Scientist: The target is a type II toxin-antitoxin system death-on-curing family toxin from Cytophagales.

Target sequence: MITYQEALEIHQTLLEAFGGASGVREEGLLQSALDRPFAGFGESEFYKTPAEKAGAILESVVKNYPFVDGNKRTGYVLMRLLLRQFGADLQATQDEKYDFVISVASGQIAFPKIAAWIQNKLIAKGAR

Starting binder: MESREFKAILERLELIRRMYREHGRGVDPAEVLRRDPEFREAVVRARLESGEPPEPTEEQLRDWFVDYAEQLERL

Here is the predicted structure of the unmutated complex.
Amino acid sequence: MITYQEALEIHQTLLEAFGGASGVREEGLLQSALDRPFAGFGESEFYKTPAEKAGAILESVVKNYPFVDGNKRTGYVLMRLLLRQFGADLQATQDEKYDFVISVASGQIAFPKIAAWIQNKLIAKGAR
Amino acid sequence: MESREFKAILERLELIRRMYREHGRGVDPAEVLRRDPEFREAVVRARLESGEPPEPTEEQLRDWFVDYAEQLERL
């Protein structure tokens, strides 16, 4: 699980490297995005696979805009971080990854397709 | 206490920030790695700490470094 403080540090580093206005726009939306991958009822999680969990955090950040700026960059890195915590990462071209993030942010693809795309691009981390 | 994967990703992002600060945007990372041995060593060390094999090729170093950088510039 990614902590609130970890997300803030990643976001701040991305602003310093790539630019953008600082600040958390909606603290509750950020915490909700970080919690979503592990949401469930009783013993059942709604998002069972690493791809589903990574898709959930990406979708929440890039669609709900918890930060003032840098939501796509931060969402992308948080997705990659969560995959790596489960021993996985993405293998795709830079164009494929860009188009994917834009499609998610614009609402062009529904969650099942978000999760399927990630699953189809998974590799074991370090496998390249 | 911070997770290992968080620390590794944060260090990679900070190296991208360092490259931009010291060498500017739009510079070929392969050239920076060749002309700045201290920066190259920092990249090699961070890569090892993230679990990558030792003794990388120049192409492997460049690819590891730019894996995030090119995507993040576009987003």
């Amino acid at each position: 699980m990614i902590t609130y403080q970890e997300a803030l540090e990643i976001h701040q580093t991305l602003l310093e490297a790539f630019g953008g206005a600082s600040g958390v726009r909606e603290e509750g939306l950020l915490q909700s995005a970080l919690d979503r991958p592990f949401a469930g009822f009783g013993e059942s999680e709604f998002y069972k696979t690493p791809a589903e969990k990574a898709g959930a955090i990406l979708e929440s950040v890039v669609k709900n805009y918890p930060f003032v700026d840098g939501n796509k960059r931060t969402g992308y890195v948080l997705m990659r971080l969560l995959l790596r915590q489960f021993g996985a990462d993405l293998q795709a071209t830079q164009d494929e990854k860009y188009d994917f993030v834009i499609s998610v942010a614009s609402g062009q693809i529904a969650f099942p397709k978000i999760a399927a795309w990630i699953q189809n691009k998974l590799i074991a981390k370090g496998a390249r | 206490m911070e997770s290992r994967e968080f620390k590794a990703i944060l260090e990679r992002l900070e190296l991208i920030r360092r490259m931009y600060r010291e060498h500017g945007r739009g510079v070929d990372p392969a050239e920076v790695l060749r002309r700045d041995p201290e920066f190259r060593e920092a990249v090699v060390r961070a890569r090892l700490e993230s679990g990558e094999p030792p003794e990388p090729t120049e192409e492997q170093l460049r690819d590891w470094f730019v894996d995030y950088a090119e995507q993040l510039e576009r987003l």

Colleague: The structures and outcomes here all come from computation, with no experimental test.

Scientist: Binder D67 forms salt bridges with target R80, K97 and R128; Q71 meets target Y76, K97 and Y98; R74 pairs with target D95. Hypothetically, would D67T/Q71T/R74I make binding worse or better?

Colleague: Neither, by prediction, so the start remains the reference. The salt bridges go, T71 keeps target Y76 and K97, and I74 touches target Q94 and Y98. Those charge pairs may be dispensable, or offset by new contacts.

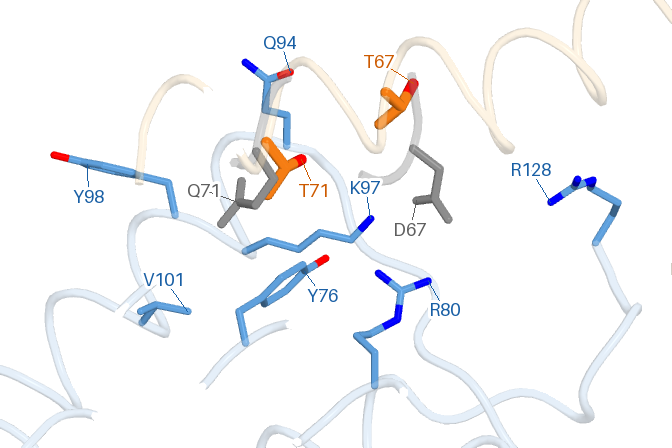
Q71T and D67T near target Y76, R80 and K97, with old side chains gray, new ones orange and target residues blue. In every panel, a dashed line is a polar contact in that particular model; some don't hold up in repeat predictions, and the text doesn't count them.

Scientist: Binder I16 rests on target F18, while E14 and A69 only graze the target. Is E14P/I16V/A69Y a stronger binder?

Colleague: No, it's predicted to be far weaker. Y69 reaches target F18, but V16 loses it. Proline probably also disrupts the binder's first helix.

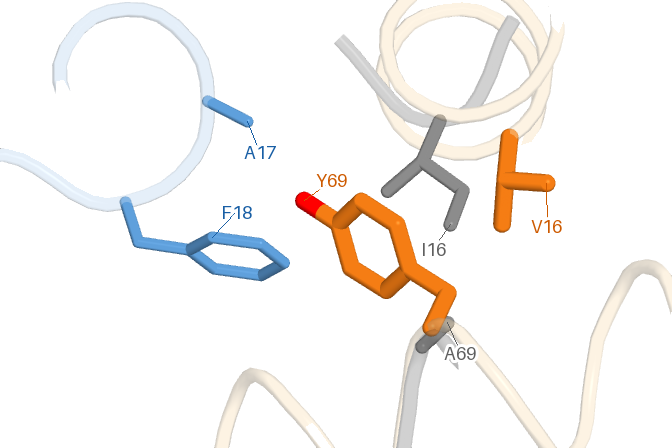
A69Y and I16V beside target A17 and F18.

Scientist: Binder Q71 lies against target Y76, K97 and Y98, and R74 pairs with target D95. True or false: Q71R/R74I binds less well than the reference.

Colleague: True, as modelled. R71 takes over the salt bridge but leaves target Y76 and K97, while I74 keeps only target Y98. Since R74I also appears in a neutral design, I suspect the arginine.

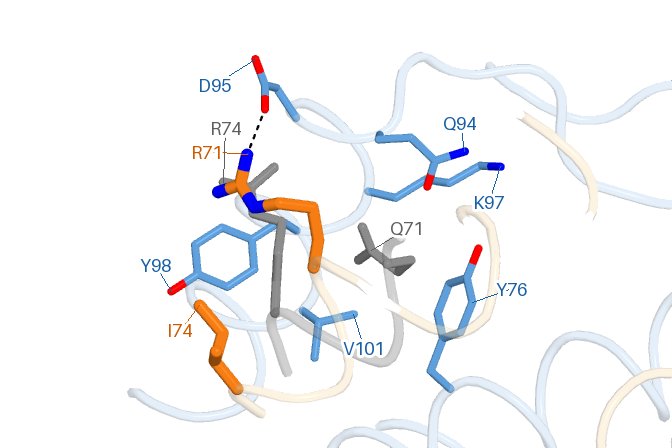
Q71R and R74I near target Y76, D95 and Y98.

Scientist: Binder I9 touches target L81 and R84; P53, in a loop, has no lasting contact. What's the verdict on I9V/P53A?

Colleague: Favourable: predicted binding improves, and this becomes the reference. V9 keeps only target L81, A53 stays clear, and binder E52 gains a salt bridge to target R84. The contacts don't show which mutation helps.

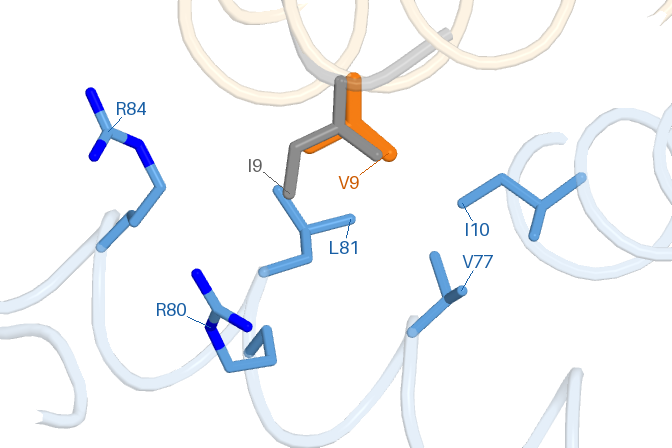
I9V near target L81 and R84.

Scientist: Binder L72 sits against target F18, Y76 and V77, and L75 against target Y76, Y98 and V101. Would L72W/L75Y help or hurt?

Colleague: It's predicted to hurt badly. Both rings touch target R73, but W72 loses target F18 and V77, and Y75 loses target Y76 and V101. They may be too bulky to settle where the leucines do.

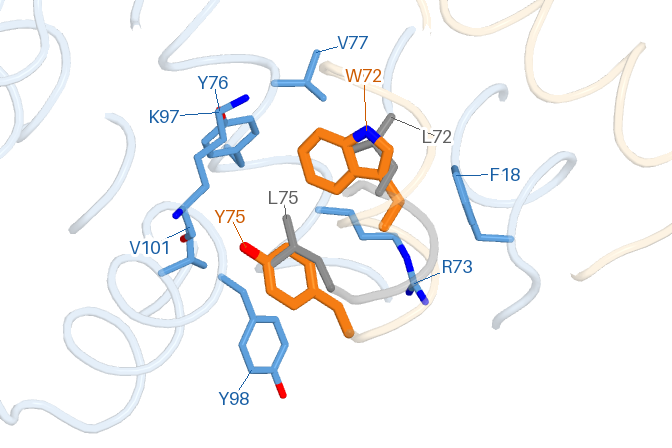
L72W and L75Y near target F18, Y76 and V101.

Scientist: Binder V44 is off the interface, Y68 brushes target V77 and R80, and Q71 now meets target Y76, Q94 and K97. Does V44E/Y68W/Q71L bind more strongly?

Colleague: Yes, in the model, and it's the new reference. W68 sits firmly against target V77 and R80, L71 contacts target Y76, K97 and Y98, and E44 touches nothing. Better nonpolar packing is plausible, though no single mutation can take the credit.

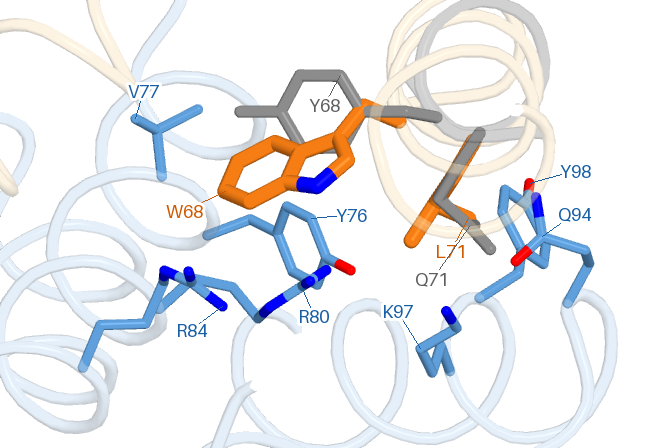
Q71L and Y68W near target Y76, V77, R80 and Y98.

Scientist: Binder E5 forms salt bridges with target R84 and K125, and L71 has those nonpolar contacts. True or false: E5A/L71K weakens binding.

Colleague: True, by prediction. K71 adds hydrogen bonds to target Q94, but A5 loses both salt bridges. That loss could be responsible, as could placing lysine beside target K97.

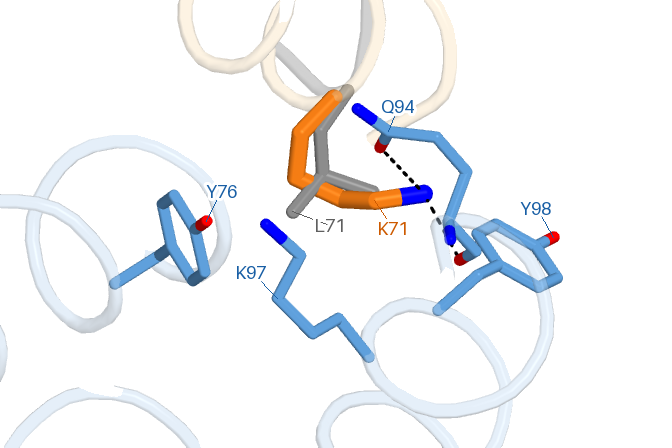
L71K near target Y76, Q94, K97 and Y98.

Scientist: Binder E2 is free, R25 hydrogen-bonds to target F18's backbone, and L72 nestles among target L14, F18, R73 and V77. How does E2V/R25L/L72E fare?

Colleague: Very unfavourably, with much weaker predicted binding. V2 and L25 hardly reach the target, and E72 loses target V77. Burying a charge there is probably costly, as may be losing the hydrogen bond.

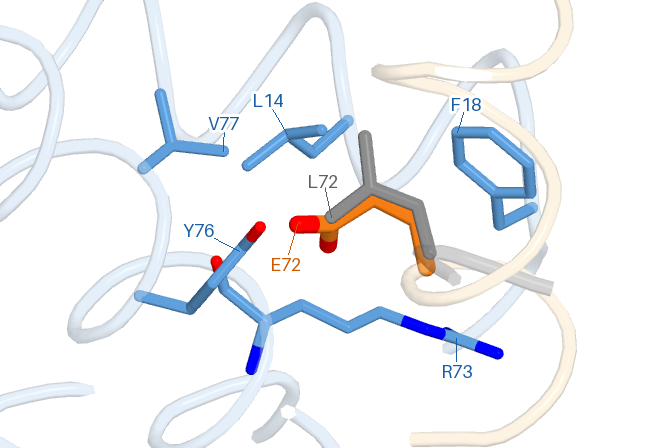
L72E among target L14, F18, R73 and V77.

Scientist: Binder E2 and R4 make no stable contacts, and E70 skims target Q94. Would E2N/R4L/E70L be worse or better?

Colleague: Neither, in the model, so the reference stays. N2 picks up target Q85, and little else changes. These positions seem peripheral.

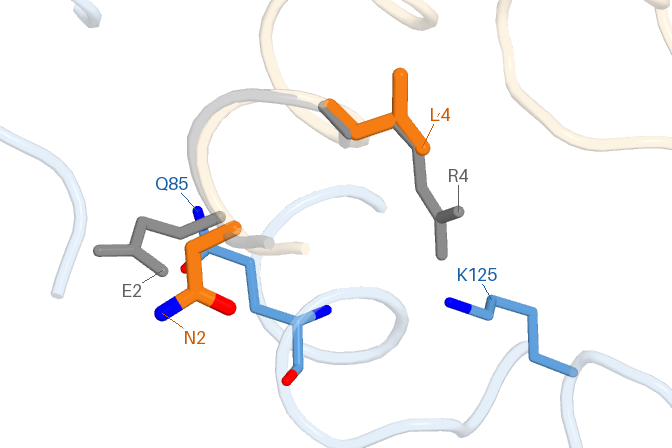
E2N and R4L near target Q85 and K125.

Scientist: Binder V9 touches target L81, with R4 off the interface. Is R4H/V9L stronger?

Colleague: No, it's expected to bind about as well, and isn't kept. H4 stays clear. L9 adds target V77 while binder L13 loses target I10 and V77, so the changes may cancel.

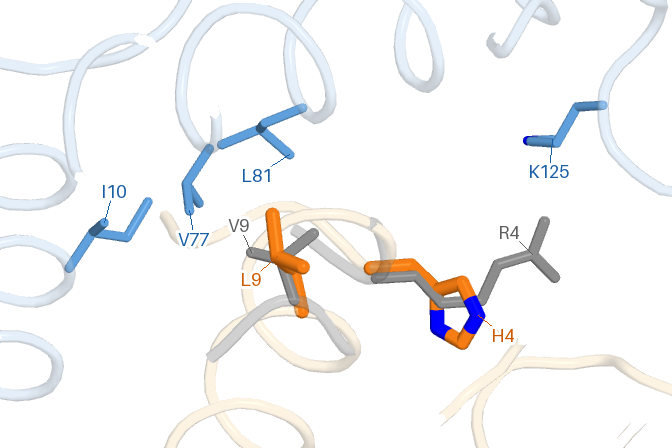
V9L and R4H near target V77, L81 and K125.

Scientist: Binder E5 pairs with target R84 and K125, F6 covers target E6, E9, I10 and L81, and L71 meets target Y76, K97 and Y98. True or false: E5Y/F6M/L71I falls short of the reference.

Colleague: True, it's predicted to bind less well. I71 keeps the same partners, but Y5 cannot form salt bridges and M6 loses target E9 and L81. That points toward the first helix.

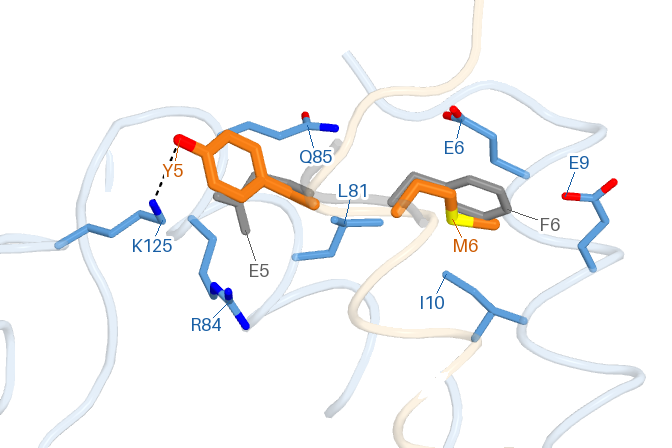
E5Y and F6M near target I10, L81, R84 and K125.

Scientist: Binder I16 contacts target F18, E52 just reaches target R84, and R4 touches nothing. Your verdict on R4E/I16M/E52L?

Colleague: Neutral: computed binding is about the same, and the reference stands. M16 preserves the contact, L52 meets target A127 and R128, and E4 stays free. A flexible nonpolar side chain apparently serves at 16.

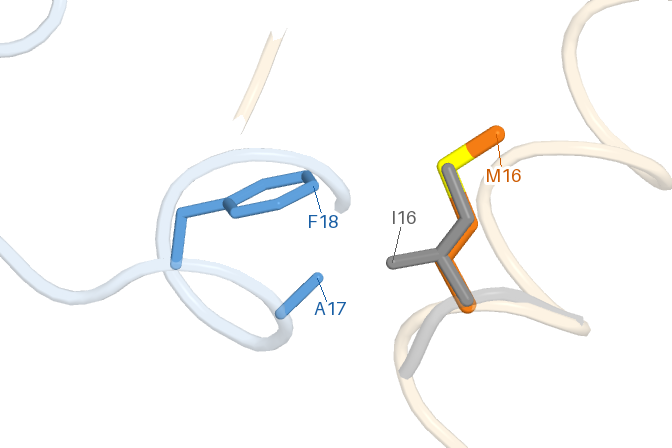
I16M beside target A17 and F18.

Scientist: Binder E59 pairs with target R128, and R74 with target D95. Would E59D/R74Y bind worse or better?

Colleague: Worse, by prediction. Y74 keeps target Y98, but both salt bridges vanish, as does binder D63's to target R128. Aspartate may be too short; with R74I tolerated in one design, I can't simply blame the lost arginine.

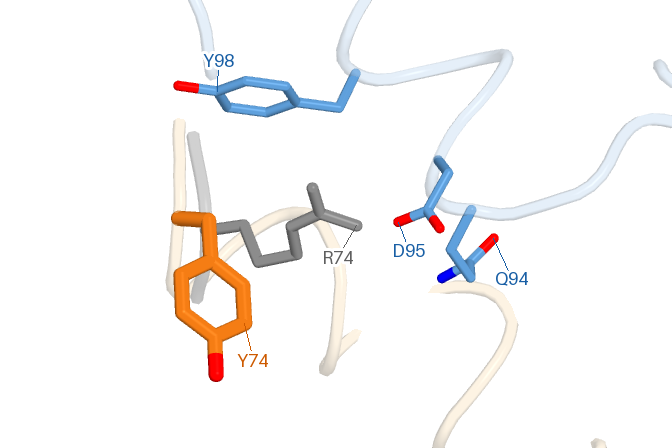
R74Y near target Q94, D95 and Y98.

Scientist: Binder R12 sits near the like-charged target R84, L13 touches target I10, T13, L14 and V77, and L72 lies between target L14, F18, R73 and V77. Is R12M/L13M/L72F stronger?

Colleague: No, it's modelled as weaker. M12 removes the possible repulsion, and M13 and F72 keep the leucines' partners. The contacts offer little explanation; shape may matter.

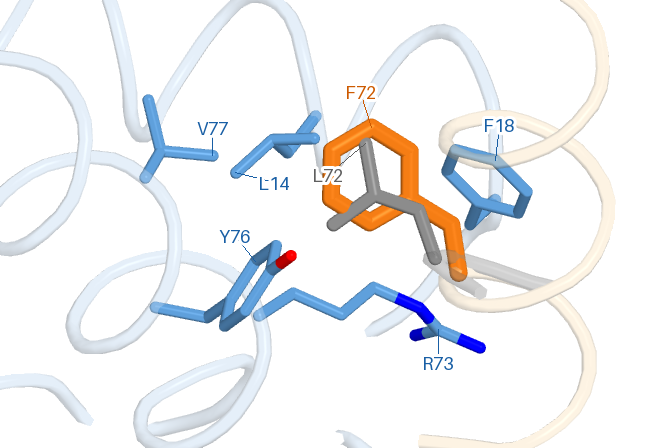
L72F among target L14, F18, R73 and V77.

Scientist: Take binder E5, paired with target R84 and K125, and L72 in that same pocket. True or false: E5Y/L72I loses ground.

Colleague: True, predicted binding drops sharply. Y5 forfeits the salt bridges. I72 keeps its partners and adds target Y76, but binder L13 loses target I10 and V77. Isoleucine's branching near the backbone may disturb the fit.

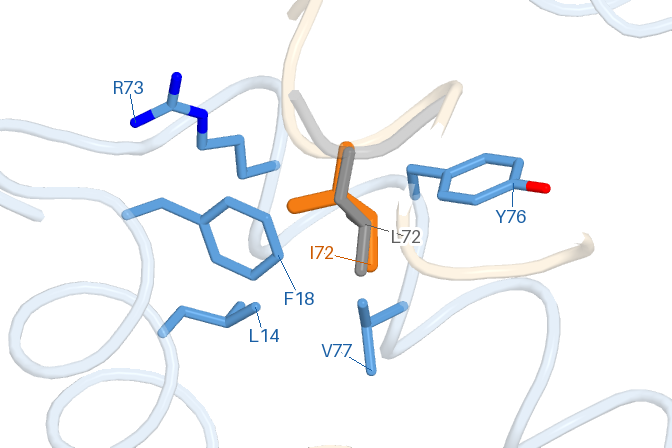
L72I near target L14, F18, Y76 and V77.

Scientist: Binder L13 spans target I10, T13, L14 and V77, and R25 holds target F18. What about L13Q/R25T?

Colleague: Unfavourable, with far weaker predicted binding. Q13 loses target I10 and V77, and T25 loses contact altogether. Glutamine likely suits this greasy patch poorly, and threonine seems too short.

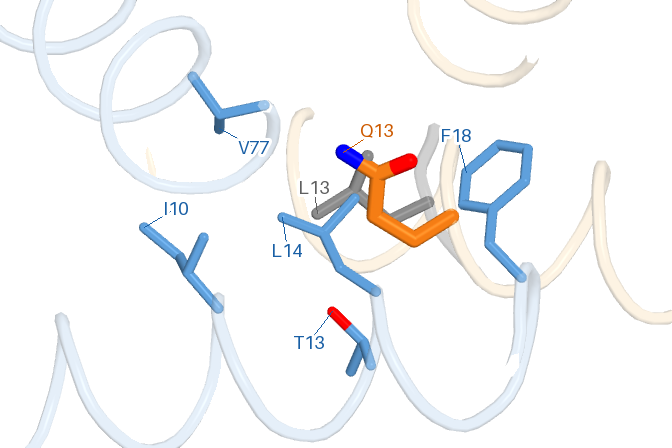
L13Q near target I10, T13, L14 and V77.

Scientist: Which design is best overall?

Colleague: The one carrying I9V/V44E/P53A/Y68W/Q71L. It's predicted to bind better than the start, with a confidently modelled interface.

Final binder: MESREFKAVLERLELIRRMYREHGRGVDPAEVLRRDPEFREAVERARLESGEAPEPTEEQLRDWFVDWAELLERL

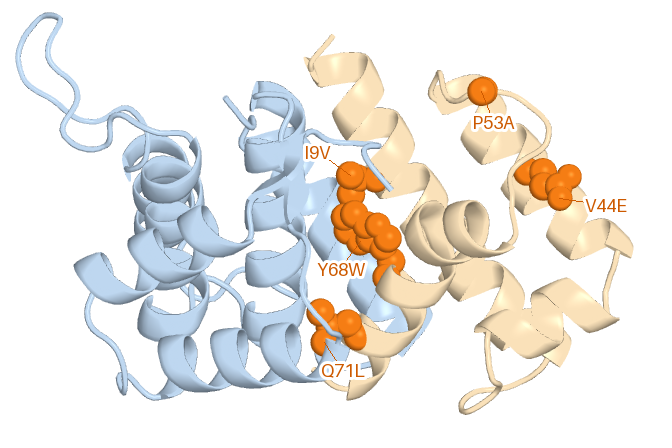
The final complex, with the target pale blue, the binder pale orange and side chains that differ from the start as orange spheres.

Scientist: So what does this target want from a binder?

Colleague: The predictions favor a nonpolar core supplied by the binder's first and fourth helices. That means leucines at binder 13 and 72 against target L14 and V77, with W68, L71 and L75 covering the surface around target Y76, R80 and Y98. Binder F6 and valine or leucine at 9 meet target L81, while isoleucine or methionine at 16 meets target F18.

Around that core, they favor binder E5 for target R84 and K125, R25 for target F18's backbone and, less certainly, E59 for target R128. Binder positions 2, 4 and 70 look tolerant.

They disfavor replacing binder L72, even with isoleucine, along with positive charge at 71, a polar residue at 13 and proline within the first helix. Because every design combines mutations, each single-position preference remains an inference.